# Antibody substitutions at the surface of TnpV

The target is the transposon-encoded protein TnpV from Ruminococcus: MLFKSKQTVDGAPVWEVDTDTQTVRHRNPKTGETERYVFHTDHIRYYLHHIEDMRPDLLQEIVDKGEIYKHLDELDTKVTDAVNRQTELLMQSSRDYQAAVMSGRIDQSGAIGNLLRMQAQRAVYDTMIYLWKDDE

The starting binder is an antibody Fv: VH: EVQLVQSGAEVKKPGASVKVSCKASGYTFTKYVIHWVRQAPGQGLEWIGGIFPKYGATVYRRKFQGRVTMTADTSTSTVYMELSSLRSEDTAVYYCARNRGRKGFDVWGQGTLVTVSS VL: DVQVTQSPSSLSASVGDRVTITCRSSQSVDPLSPLSFLSWYLHKPGKAPQLLIYEISKRASGVPDRFSGSGSGTDFTLTISSLQPEDFATYYCMQSDYMEATFGQGTKVEIK

The two are predicted to dock like this:
Amino acid sequence: MLFKSKQTVDGAPVWEVDTDTQTVRHRNPKTGETERYVFHTDHIRYYLHHIEDMRPDLLQEIVDKGEIYKHLDELDTKVTDAVNRQTELLMQSSRDYQAAVMSGRIDQSGAIGNLLRMQAQRAVYDTMIYLWKDDE
Amino acid sequence: EVQLVQSGAEVKKPGASVKVSCKASGYTFTKYVIHWVRQAPGQGLEWIGGIFPKYGATVYRRKFQGRVTMTADTSTSTVYMELSSLRSEDTAVYYCARNRGRKGFDVWGQGTLVTVSS
Amino acid sequence: DVQVTQSPSSLSASVGDRVTITCRSSQSVDPLSPLSFLSWYLHKPGKAPQLLIYEISKRASGVPDRFSGSGSGTDFTLTISSLQPEDFATYYCMQSDYMEATFGQGTKVEIK
């Protein structure tokens, strides 16, 4: 779904976000030139779908105030850092992961590491992506 | 009624460990992060860390990394904080608190005094 | 790490006075951001801390309307419009997300 700012230049929105493609567009008010920012992480894909469902009013306000790029960039960074930190904690405590690393079994350590990252991601998403569930 | 009820006061010697419990009631225990906060005599509030009981996911303040362990028992709706290698400066009242995210730390335990003395 | 600094460290005021406490966070807190929050707490000796203000400016349940919060970016303010005898306490601001938190050093409010 496309969320467009109220502010326009040459009949086009100054800011917009496409929640289906995770794309933010910014049009320079003076020149009309467009900058395009694409977010590639699952974090932003799931977040945009979730905020569109739960708080489309808030998403629209963020776009209208011209803060949508900053908002998504900060969220993407924070969630990525949190997932990495939780993954590191799980890896440090996993005997299977540590044994695979020490033995040089790259396929095995990669598989266990991916599992631990998925576990970390579920915990982080439940706290940082899937917001506003209790406000209903 | 939402409540956090903590274990009783403890007296420990330097180098020992202490394990404080925090039992939750009146809400879905696994839904919210529980944090631990302490206040030493004459000092301000100091955040120690938090645990998300659903996943056992933890974050510790860097100062406590390596000395603190937080665990959750979903069958009893209880979180635990264990602080090891105790020093006299660890003498404090320790609180648990529920984090409602954007709504802040809305419910607090009554506090547990931990005294570390030789 | 996030740093949170309060000013002043203490103050004395009379009943009826307007009291202002400031808080600065090294991390920006945007009211539109779902991952960075600023809240205010009251702490009296022998009692657990009590939530006063969440999301910068929203009063917690049961908190009198003489308490108000404001601010944006890195600078925030707690205001008590007409100080009452029961408002003698230490006040803390806290920057948080769902997993981490940082308290200010506190502001002790003494009533004459």
């Amino acid at each position: 779904m496309l969320f467009k700012s109220k502010q326009t230049v040459d009949g086009a929105p100054v800011w917009e976000v496409d929640t289906d493609t995770q794309t933010v567009r910014h049009r320079n008010p003076k020149t009309g030139e467009t900058e395009r920012y694409v977010f590639h992480t699952d974090h932003i894909r799931y977040y945009l779908h979730h905020i569109e469902d739960m708080r489309p009013d808030l998403l629209q306000e963020i776009v209208d105030k011209g803060e949508i790029y900053k908002h998504l960039d900060e969220l993407d960074t924070k969630v990525t850092d949190a997932v990495n930190r939780q993954t590191e904690l799980l890896m440090q405590s996993s005997r299977d992961y540590q044994a695979a690393v020490m033995s040089g079994r790259i396929d095995q350590s990669g598989a266990i590491g991916n599992l631990l990252r998925m576990q970390a991601q579920r915990a982080v998403y439940d706290t940082m992506i899937y917001l506003w569930k209790d406000d209903e | 009624e939402v409540q956090l009820v903590q274990s009783g006061a403890e007296v420990k010697k330097p180098g020992a460990s202490v394990k404080v419990s925090c039992k939750a009631s009146g809400y879905t225990f696994t839904k919210y992060v529980i944090h631990w906060v302490r206040q030493a005599p004459g000092q301000g509030l100091e955040w120690i860390g938090g645990i998300f009981p659903k996943y056992g996911a933890t974050v510790y303040r860097r100062k406590f990394q390596g000395r603190v362990t937080m665990t959750a028992d979903t069958s009893t709706s209880t979180v635990y904080m264990e602080l090891s290698s105790l020093r006299s400066e660890d003498t404090a009242v320790y609180y648990c608190a529920r984090n409602r995210g954007r709504k802040g730390f809305d419910v607090w335990g009554q506090g547990t005094l931990v005294t570390v003395s030789s | 790490d996030v740093q949170v600094t309060q000013s002043p460290s203490s103050l004395s005021a009379s009943v009826g006075d307007r009291v202002t406490i400031t808080c600065r966070s090294s991390q920006s807190v945007d009211p539109l951001s779902p991952l960075s929050f600023l809240s205010w707490y009251l702490h009296k000796p022998g009692k657990a801390p009590q939530l006063l203000i969440y999301e910068i400016s929203k009063r917690a349940s049961g908190v009198p309307d003489r308490f108000s919060g404001s601010g944006s970016g890195t600078d925030f303010t707690l205001t008590i419009s007409s100080l009452q005898p029961e408002d003698f306490a230490t006040y803390y601001c806290m920057q948080s997300d769902y997993m981490e938190a940082t308290f200010g050093q506190g502001t002790k409010v003494e009533i004459k």

The site is mostly helical, with an acidic loop near the target's C-terminus. The heavy chain meets the helical stretch from Arg122 to Thr127 and offers positive side chains to Asp134 and Asp135 in the loop. The light chain covers neighboring surface, including Glu61, Leu75 and Lys78.

Binder residues are labelled heavy-chain or light-chain, and unlabelled residues belong to the target. Numbering runs sequentially along each chain and follows no antibody scheme. Every structure and binding outcome here comes from computation, not experiment.

## Round 1: heavy-chain Phe52Met + light-chain Asp30Ser + Met99Gly

Here the three substitutions sharply lower predicted binding relative to the start, which remains the running best. Originally, heavy-chain Phe52 rests against Asp126 and Thr127, light-chain Met99 also touches Thr127, and light-chain Asp30 sits near the similarly charged Glu67. The variant cannot be placed reliably on the target, so lost packing around Thr127 is only a possible cause.

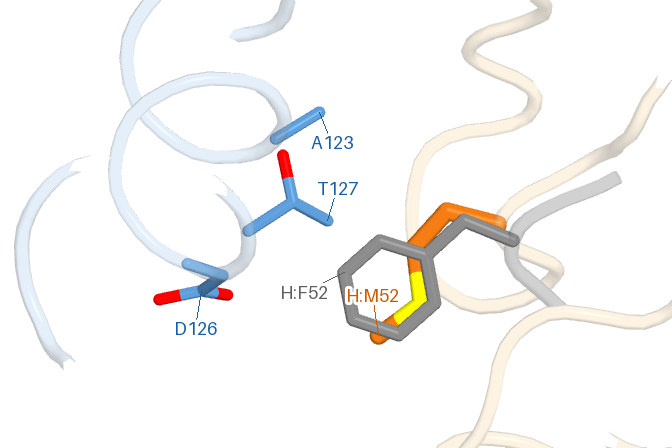
Heavy-chain Phe52Met beside Ala123, Asp126 and Thr127, with the old side chain gray, the new one orange and target residues blue. Each close-up shows one of several predicted models, with close polar atoms joined by dashes; only those that persist from model to model count as bonds in the text.

## Round 2: heavy-chain Lys31Arg + Arg102Ser

This pair appears to impair predicted binding severely and is dropped. In the start, heavy-chain Lys31 forms a salt bridge with Asp134, and heavy-chain Arg102 does so with Asp135. Serine removes a positive charge facing this acidic loop, while arginine keeps lysine's charge in a different shape. With no trustworthy model of the new complex, neither can be singled out.

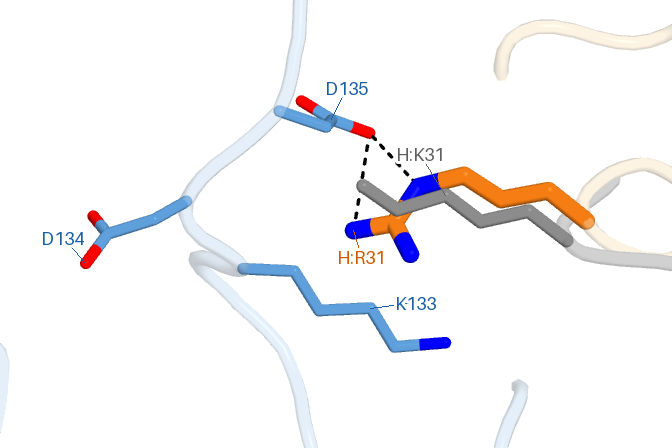
Heavy-chain Lys31Arg near Lys133, Asp134 and Asp135.

## Round 3: heavy-chain Tyr55Val + light-chain Leu35Ile

With these changes, the predicted hold on the target is far looser, and the start stays. Heavy-chain Tyr55 lies against Arg122, Ala123 and Asp126 and hydrogen-bonds to the aspartate, while light-chain Leu35 nestles among Leu75, Lys78 and Met128. Valine lacks tyrosine's reach and hydroxyl, and isoleucine branches closer to the backbone than leucine. Either could spoil the fit, but the variant's placement is too uncertain to tell.

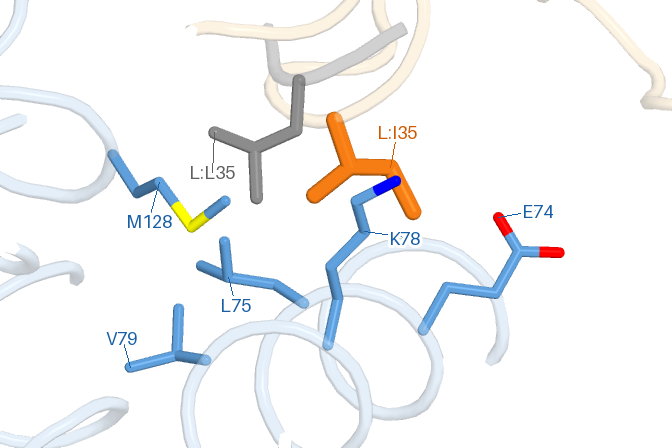
Light-chain Leu35Ile among Glu74, Leu75, Lys78, Val79 and Met128.

## Round 4: heavy-chain Gly56Asn + light-chain Asp97Glu

Here the pair greatly raises predicted binding and gives a new running best. Light-chain Asp97 only grazes Met128, whereas glutamate, one methylene longer, forms a salt bridge with Lys78. Heavy-chain Asn56 just brushes Leu90, where glycine has no stable contact.

Elsewhere, heavy-chain Tyr55 gains a backbone hydrogen bond to Gln119 and heavy-chain Arg102 settles against Trp132. The new charge pair is a plausible explanation, although this round cannot separate the substitutions.

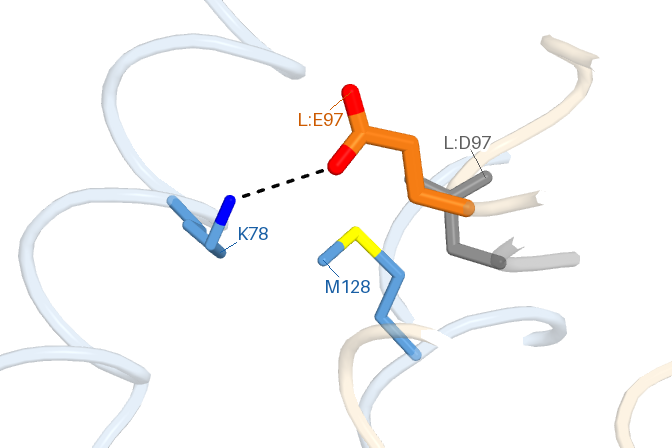
Light-chain Asp97Glu with Lys78 and Met128.

## Round 5: heavy-chain Tyr55Val + light-chain Leu35Asn

These substitutions appear to weaken modelled binding greatly and are not kept. Heavy-chain Val55 touches only Ala123, giving up tyrosine's wider packing and its hydrogen bonds to Gln119 and Asp126. Light-chain Asn35 meets Met128 in place of leucine's Glu74, Leu75 and Lys78. Salt bridges from heavy-chain Lys31 and Arg102 to the acidic loop also vanish, suggesting that the disturbance spreads beyond the substituted positions.

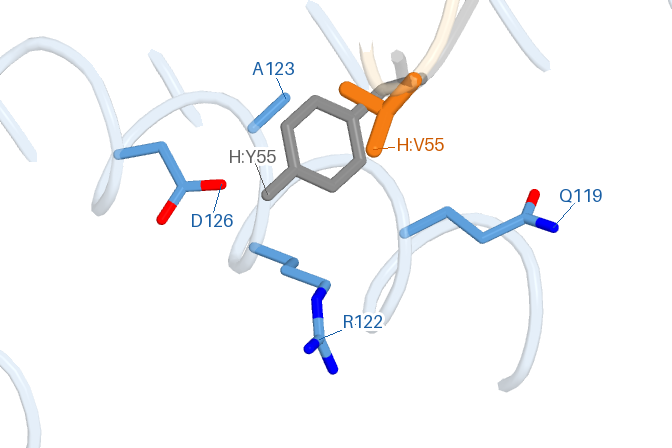
Heavy-chain Tyr55Val with Gln119, Arg122, Ala123 and Asp126.

## Round 6: heavy-chain Lys31Arg + Tyr55His + Lys103Ser

The predicted effect of this trio is a much looser hold, so the running best stands. Heavy-chain His55 preserves most of tyrosine's contacts, including the hydrogen bonds. However, heavy-chain Arg31 fails to keep the salt bridge to Asp134, heavy-chain Ser103 loses the one to Asp135, and heavy-chain Arg102 lets go as well. Disengagement from the acidic loop is the likeliest cause.

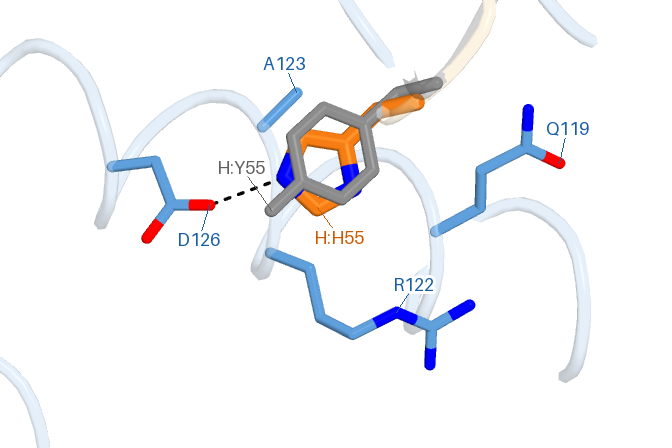
Heavy-chain Tyr55His beside Gln119, Arg122, Ala123 and Asp126.

## Round 7: heavy-chain Lys103Arg + light-chain Asp30Ser + Pro34Gly

Here the substitutions keep predicted binding about steady and are not carried forward. Heavy-chain Arg103 maintains the salt bridge to Asp135, so either positive side chain seems to serve. Light-chain Ser30 removes the negative charge near Glu67, while light-chain Gly34 gives up proline's packing against Tyr47, His71 and Leu131. These effects may cancel, or each may be small.

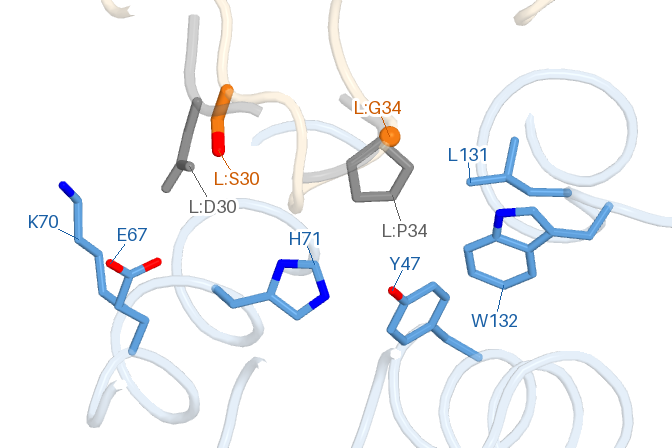
Light-chain Pro34Gly + Asp30Ser near Tyr47, Glu67, His71 and Leu131.

## Round 8: heavy-chain Asn56Gly + light-chain Pro34Gly

This pair appears to have little effect on computed binding, and the running best is unchanged. Heavy-chain position 56 only skims the target with either residue, and light-chain Gly34 again keeps just a faint touch on Leu131. The proline's packing therefore looks dispensable. Because undoing the asparagine costs little here, light-chain Glu97 becomes the more probable source of the gain in round 4.

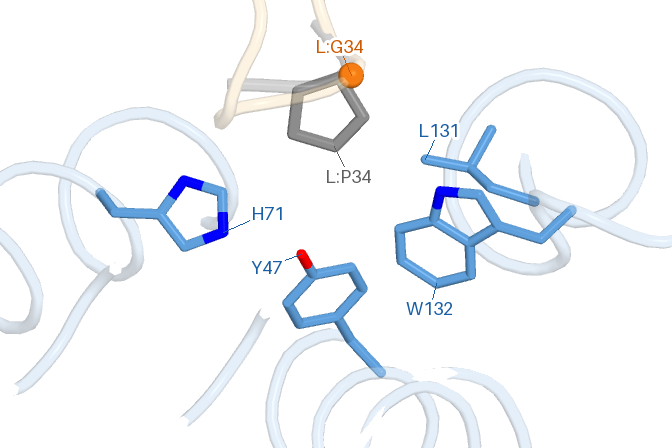
Light-chain Pro34Gly with Tyr47, His71, Leu131 and Trp132.

## Round 9: heavy-chain Ala57Tyr + light-chain Glu97Gln + Glu100Asp

With these changes the modelled hold is looser, and the variant is set aside. Heavy-chain Tyr57 extends alanine's contact with Gln86 to Ala123, Val124 and Thr127. But neutral light-chain Gln97 loses the salt bridge to Lys78, and the shorter light-chain Asp100 loses the one to Arg85. Backbone hydrogen bonds to Gln86 and Gln119 also disappear. The extra packing apparently does not repay these losses, and the bulky ring may itself contribute to them.

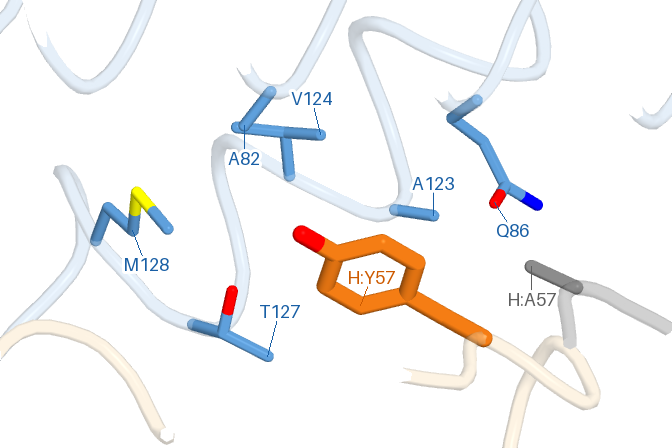
Heavy-chain Ala57Tyr near Gln86, Ala123, Val124 and Thr127.

## Round 10: heavy-chain Thr58Asn + light-chain Leu32His

Here the two substitutions raise predicted binding, and both enter the running best. Heavy-chain Asn58 keeps threonine's backbone hydrogen bond to Gln86, and light-chain His32 leans on Glu61 as leucine does. Elsewhere, light-chain Glu97 adds packing against Lys78, while heavy-chain Lys54 loses its salt bridge to Asp126. The contacts do not clearly explain the gain.

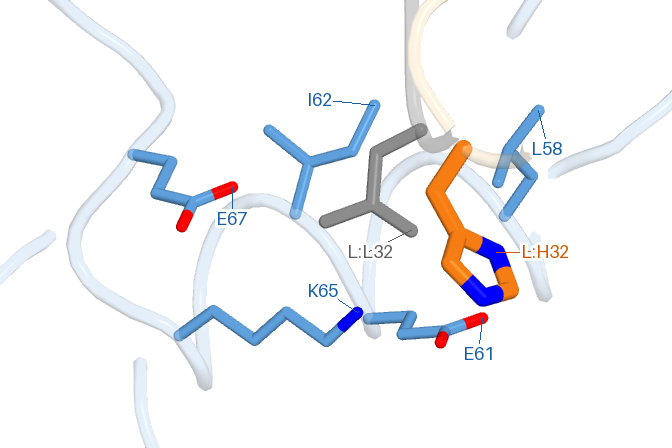
Light-chain Leu32His among Leu58, Glu61, Ile62, Lys65 and Glu67.

## Round 11: heavy-chain Ala57Pro + Arg100Asn + light-chain Met99Ser

This combination appears to damage predicted binding badly and is discarded. Beforehand, heavy-chain Ala57 sits against Gln86, while heavy-chain Arg100 and light-chain Met99 merely brush Asp134 and Gln86, respectively. Proline restricts the backbone and could distort the CDR-H2 loop, although the other two residues might also support loop shapes. No dependable bound structure emerges to test either idea.

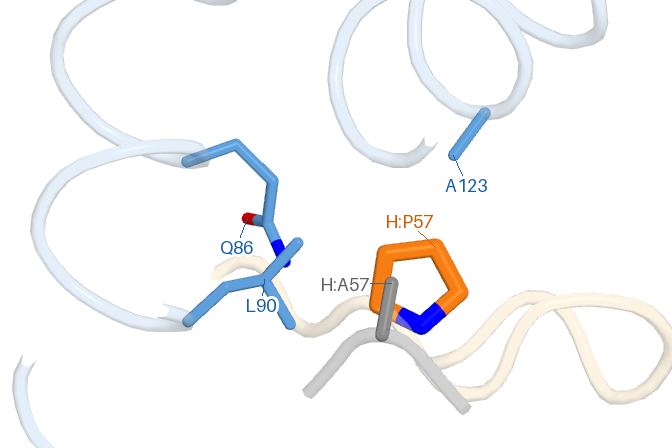
Heavy-chain Ala57Pro with Gln86, Leu90 and Ala123.

## Round 12: heavy-chain Val33Gln + Ala57Val + light-chain His32Leu

The computed effect of this trio is a tighter hold, making it the running best. Heavy-chain Gln33 hydrogen-bonds to Thr127, where valine makes no lasting contact. Heavy-chain Val57 keeps Gln86 and adds Leu90 and Ala123, nonpolar partners that suit a compact hydrophobic side chain. Light-chain position 32 returns to leucine, still against Glu61.

Hydrogen bonds involving backbone atoms also form between heavy-chain Asn56 and Gln119, and between heavy-chain Lys103 and Asp134. Together these gains seem to outweigh light-chain Glu97 losing its salt bridge and packing with Lys78.

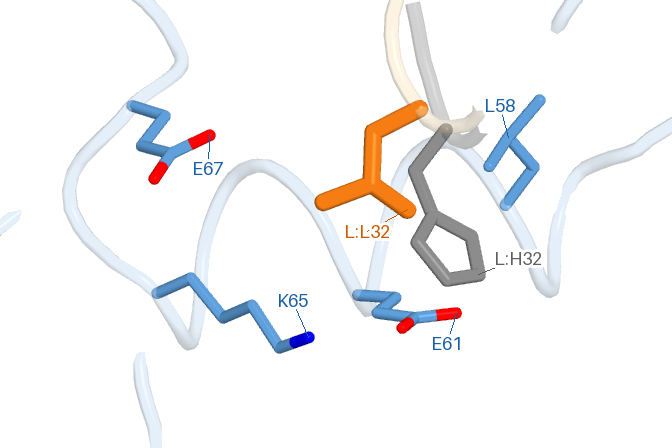
Light-chain His32Leu near Leu58, Glu61, Lys65 and Glu67.

## Round 13: heavy-chain Gln33Gly + light-chain Asp30Leu

Here the pair steeply lowers predicted binding and is not kept. Heavy-chain Gly33 loses the hydrogen bond to Thr127, and the bond from heavy-chain Lys103 to the Asp134 backbone goes too. Light-chain Leu30 removes the like charge near Glu67 but hardly reaches Lys70. Losing the glutamine is a reasonable suspect, though a poorly buried leucine could also carry a cost.

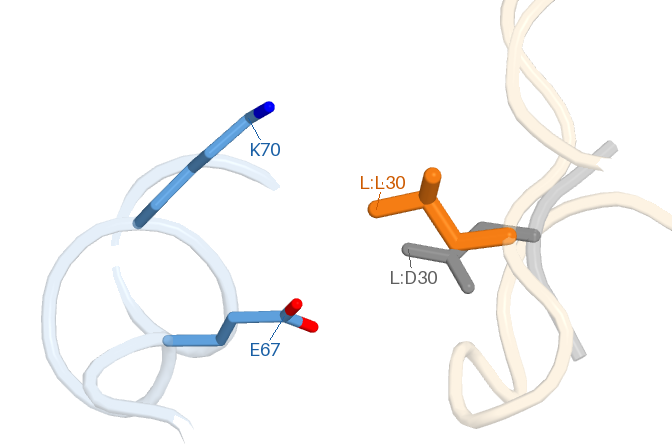
Light-chain Asp30Leu beside Glu67 and Lys70.

## Round 14: heavy-chain Phe52Arg + light-chain Tyr98Thr

These substitutions appear to impair modelled binding severely, leaving the running best in place. There, light-chain Tyr98 spans Ala82, Gln86, Val124, Thr127 and Met128 and hydrogen-bonds to Gln86, while heavy-chain Phe52 rests on Asp126. Threonine is probably too small to cover the tyrosine's patch, and arginine may fit poorly despite complementing Asp126 in charge. The variant has no reliable placement, so both readings are tentative.

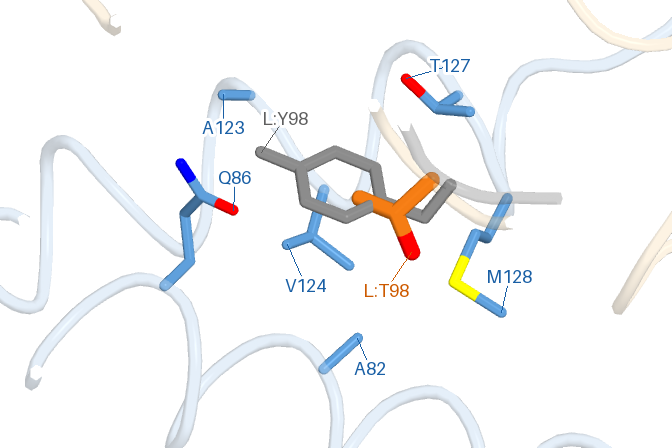
Light-chain Tyr98Thr among Ala82, Gln86, Val124, Thr127 and Met128.

## Round 15: heavy-chain Tyr32Leu + Arg100Gln

With this pair the predicted hold is neither clearly tighter nor looser, and the running best stays. Heavy-chain Leu32 loses tyrosine's packing and hydrogen bond with Asp134, and heavy-chain Gln100 loses arginine's slight touch there. Heavy-chain Lys103 also loses its bond to that residue's backbone. These contacts seem expendable, perhaps because the salt bridges to the loop remain.

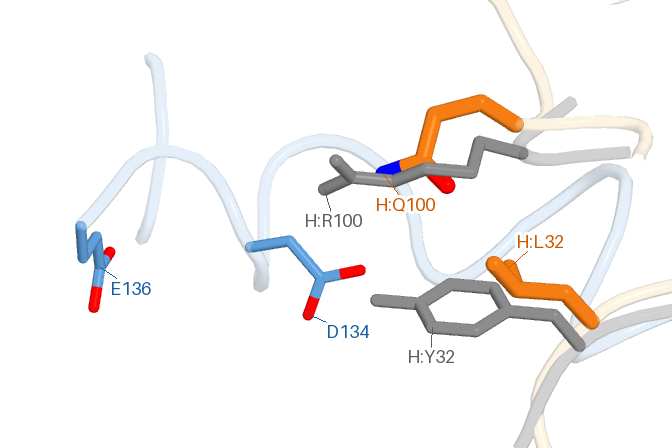
Heavy-chain Tyr32Leu + Arg100Gln with Asp134 and Glu136.

## The final design and what the predictions favor

The overall best is the design from round 12: VH: EVQLVQSGAEVKKPGASVKVSCKASGYTFTKYQIHWVRQAPGQGLEWIGGIFPKYNVNVYRRKFQGRVTMTADTSTSTVYMELSSLRSEDTAVYYCARNRGRKGFDVWGQGTLVTVSS VL: DVQVTQSPSSLSASVGDRVTITCRSSQSVDPLSPLSFLSWYLHKPGKAPQLLIYEISKRASGVPDRFSGSGSGTDFTLTISSLQPEDFATYYCMQSEYMEATFGQGTKVEIK

It differs from the start by heavy-chain Val33Gln + Gly56Asn + Ala57Val + Thr58Asn and light-chain Asp97Glu. Its predicted binding is far stronger, and its interface is modelled with confidence.

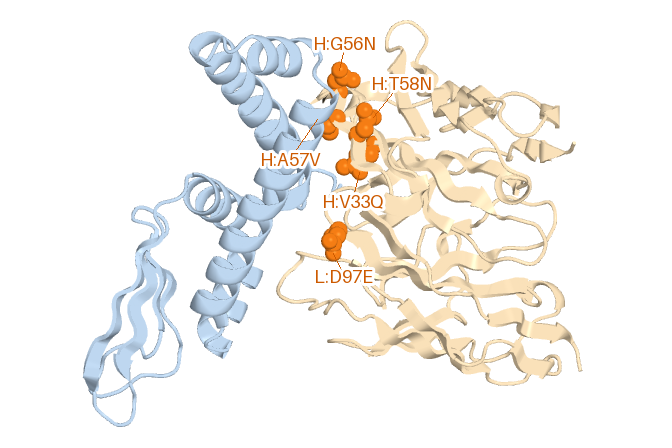
The final complex, with the target pale blue, the binder pale orange and side chains that differ from the start shown as orange spheres.

Because substitutions come in groups, the preferences at single positions are inferences. Against the helices, the predictions favor aromatic side chains at heavy-chain 52 and 55 and light-chain 98, with leucine at light-chain 35. They also favor a compact hydrophobic residue at heavy-chain 57 and a polar side chain at heavy-chain 33 long enough to reach Thr127.

At the acidic loop, they favor lysine at heavy-chain 31, arginine at heavy-chain 102, and either at heavy-chain 103. Glutamate looks preferable at light-chain 97, although its salt bridge is absent from the final model. Heavy-chain 32 and light-chain 34 seem tolerant, and no variant that removes the charge at light-chain 30 comes out ahead.

The predictions argue against combinations that strip the central aromatic rings, remove the positive charges paired with Asp135, or place proline at heavy-chain 57 or glycine at heavy-chain 33.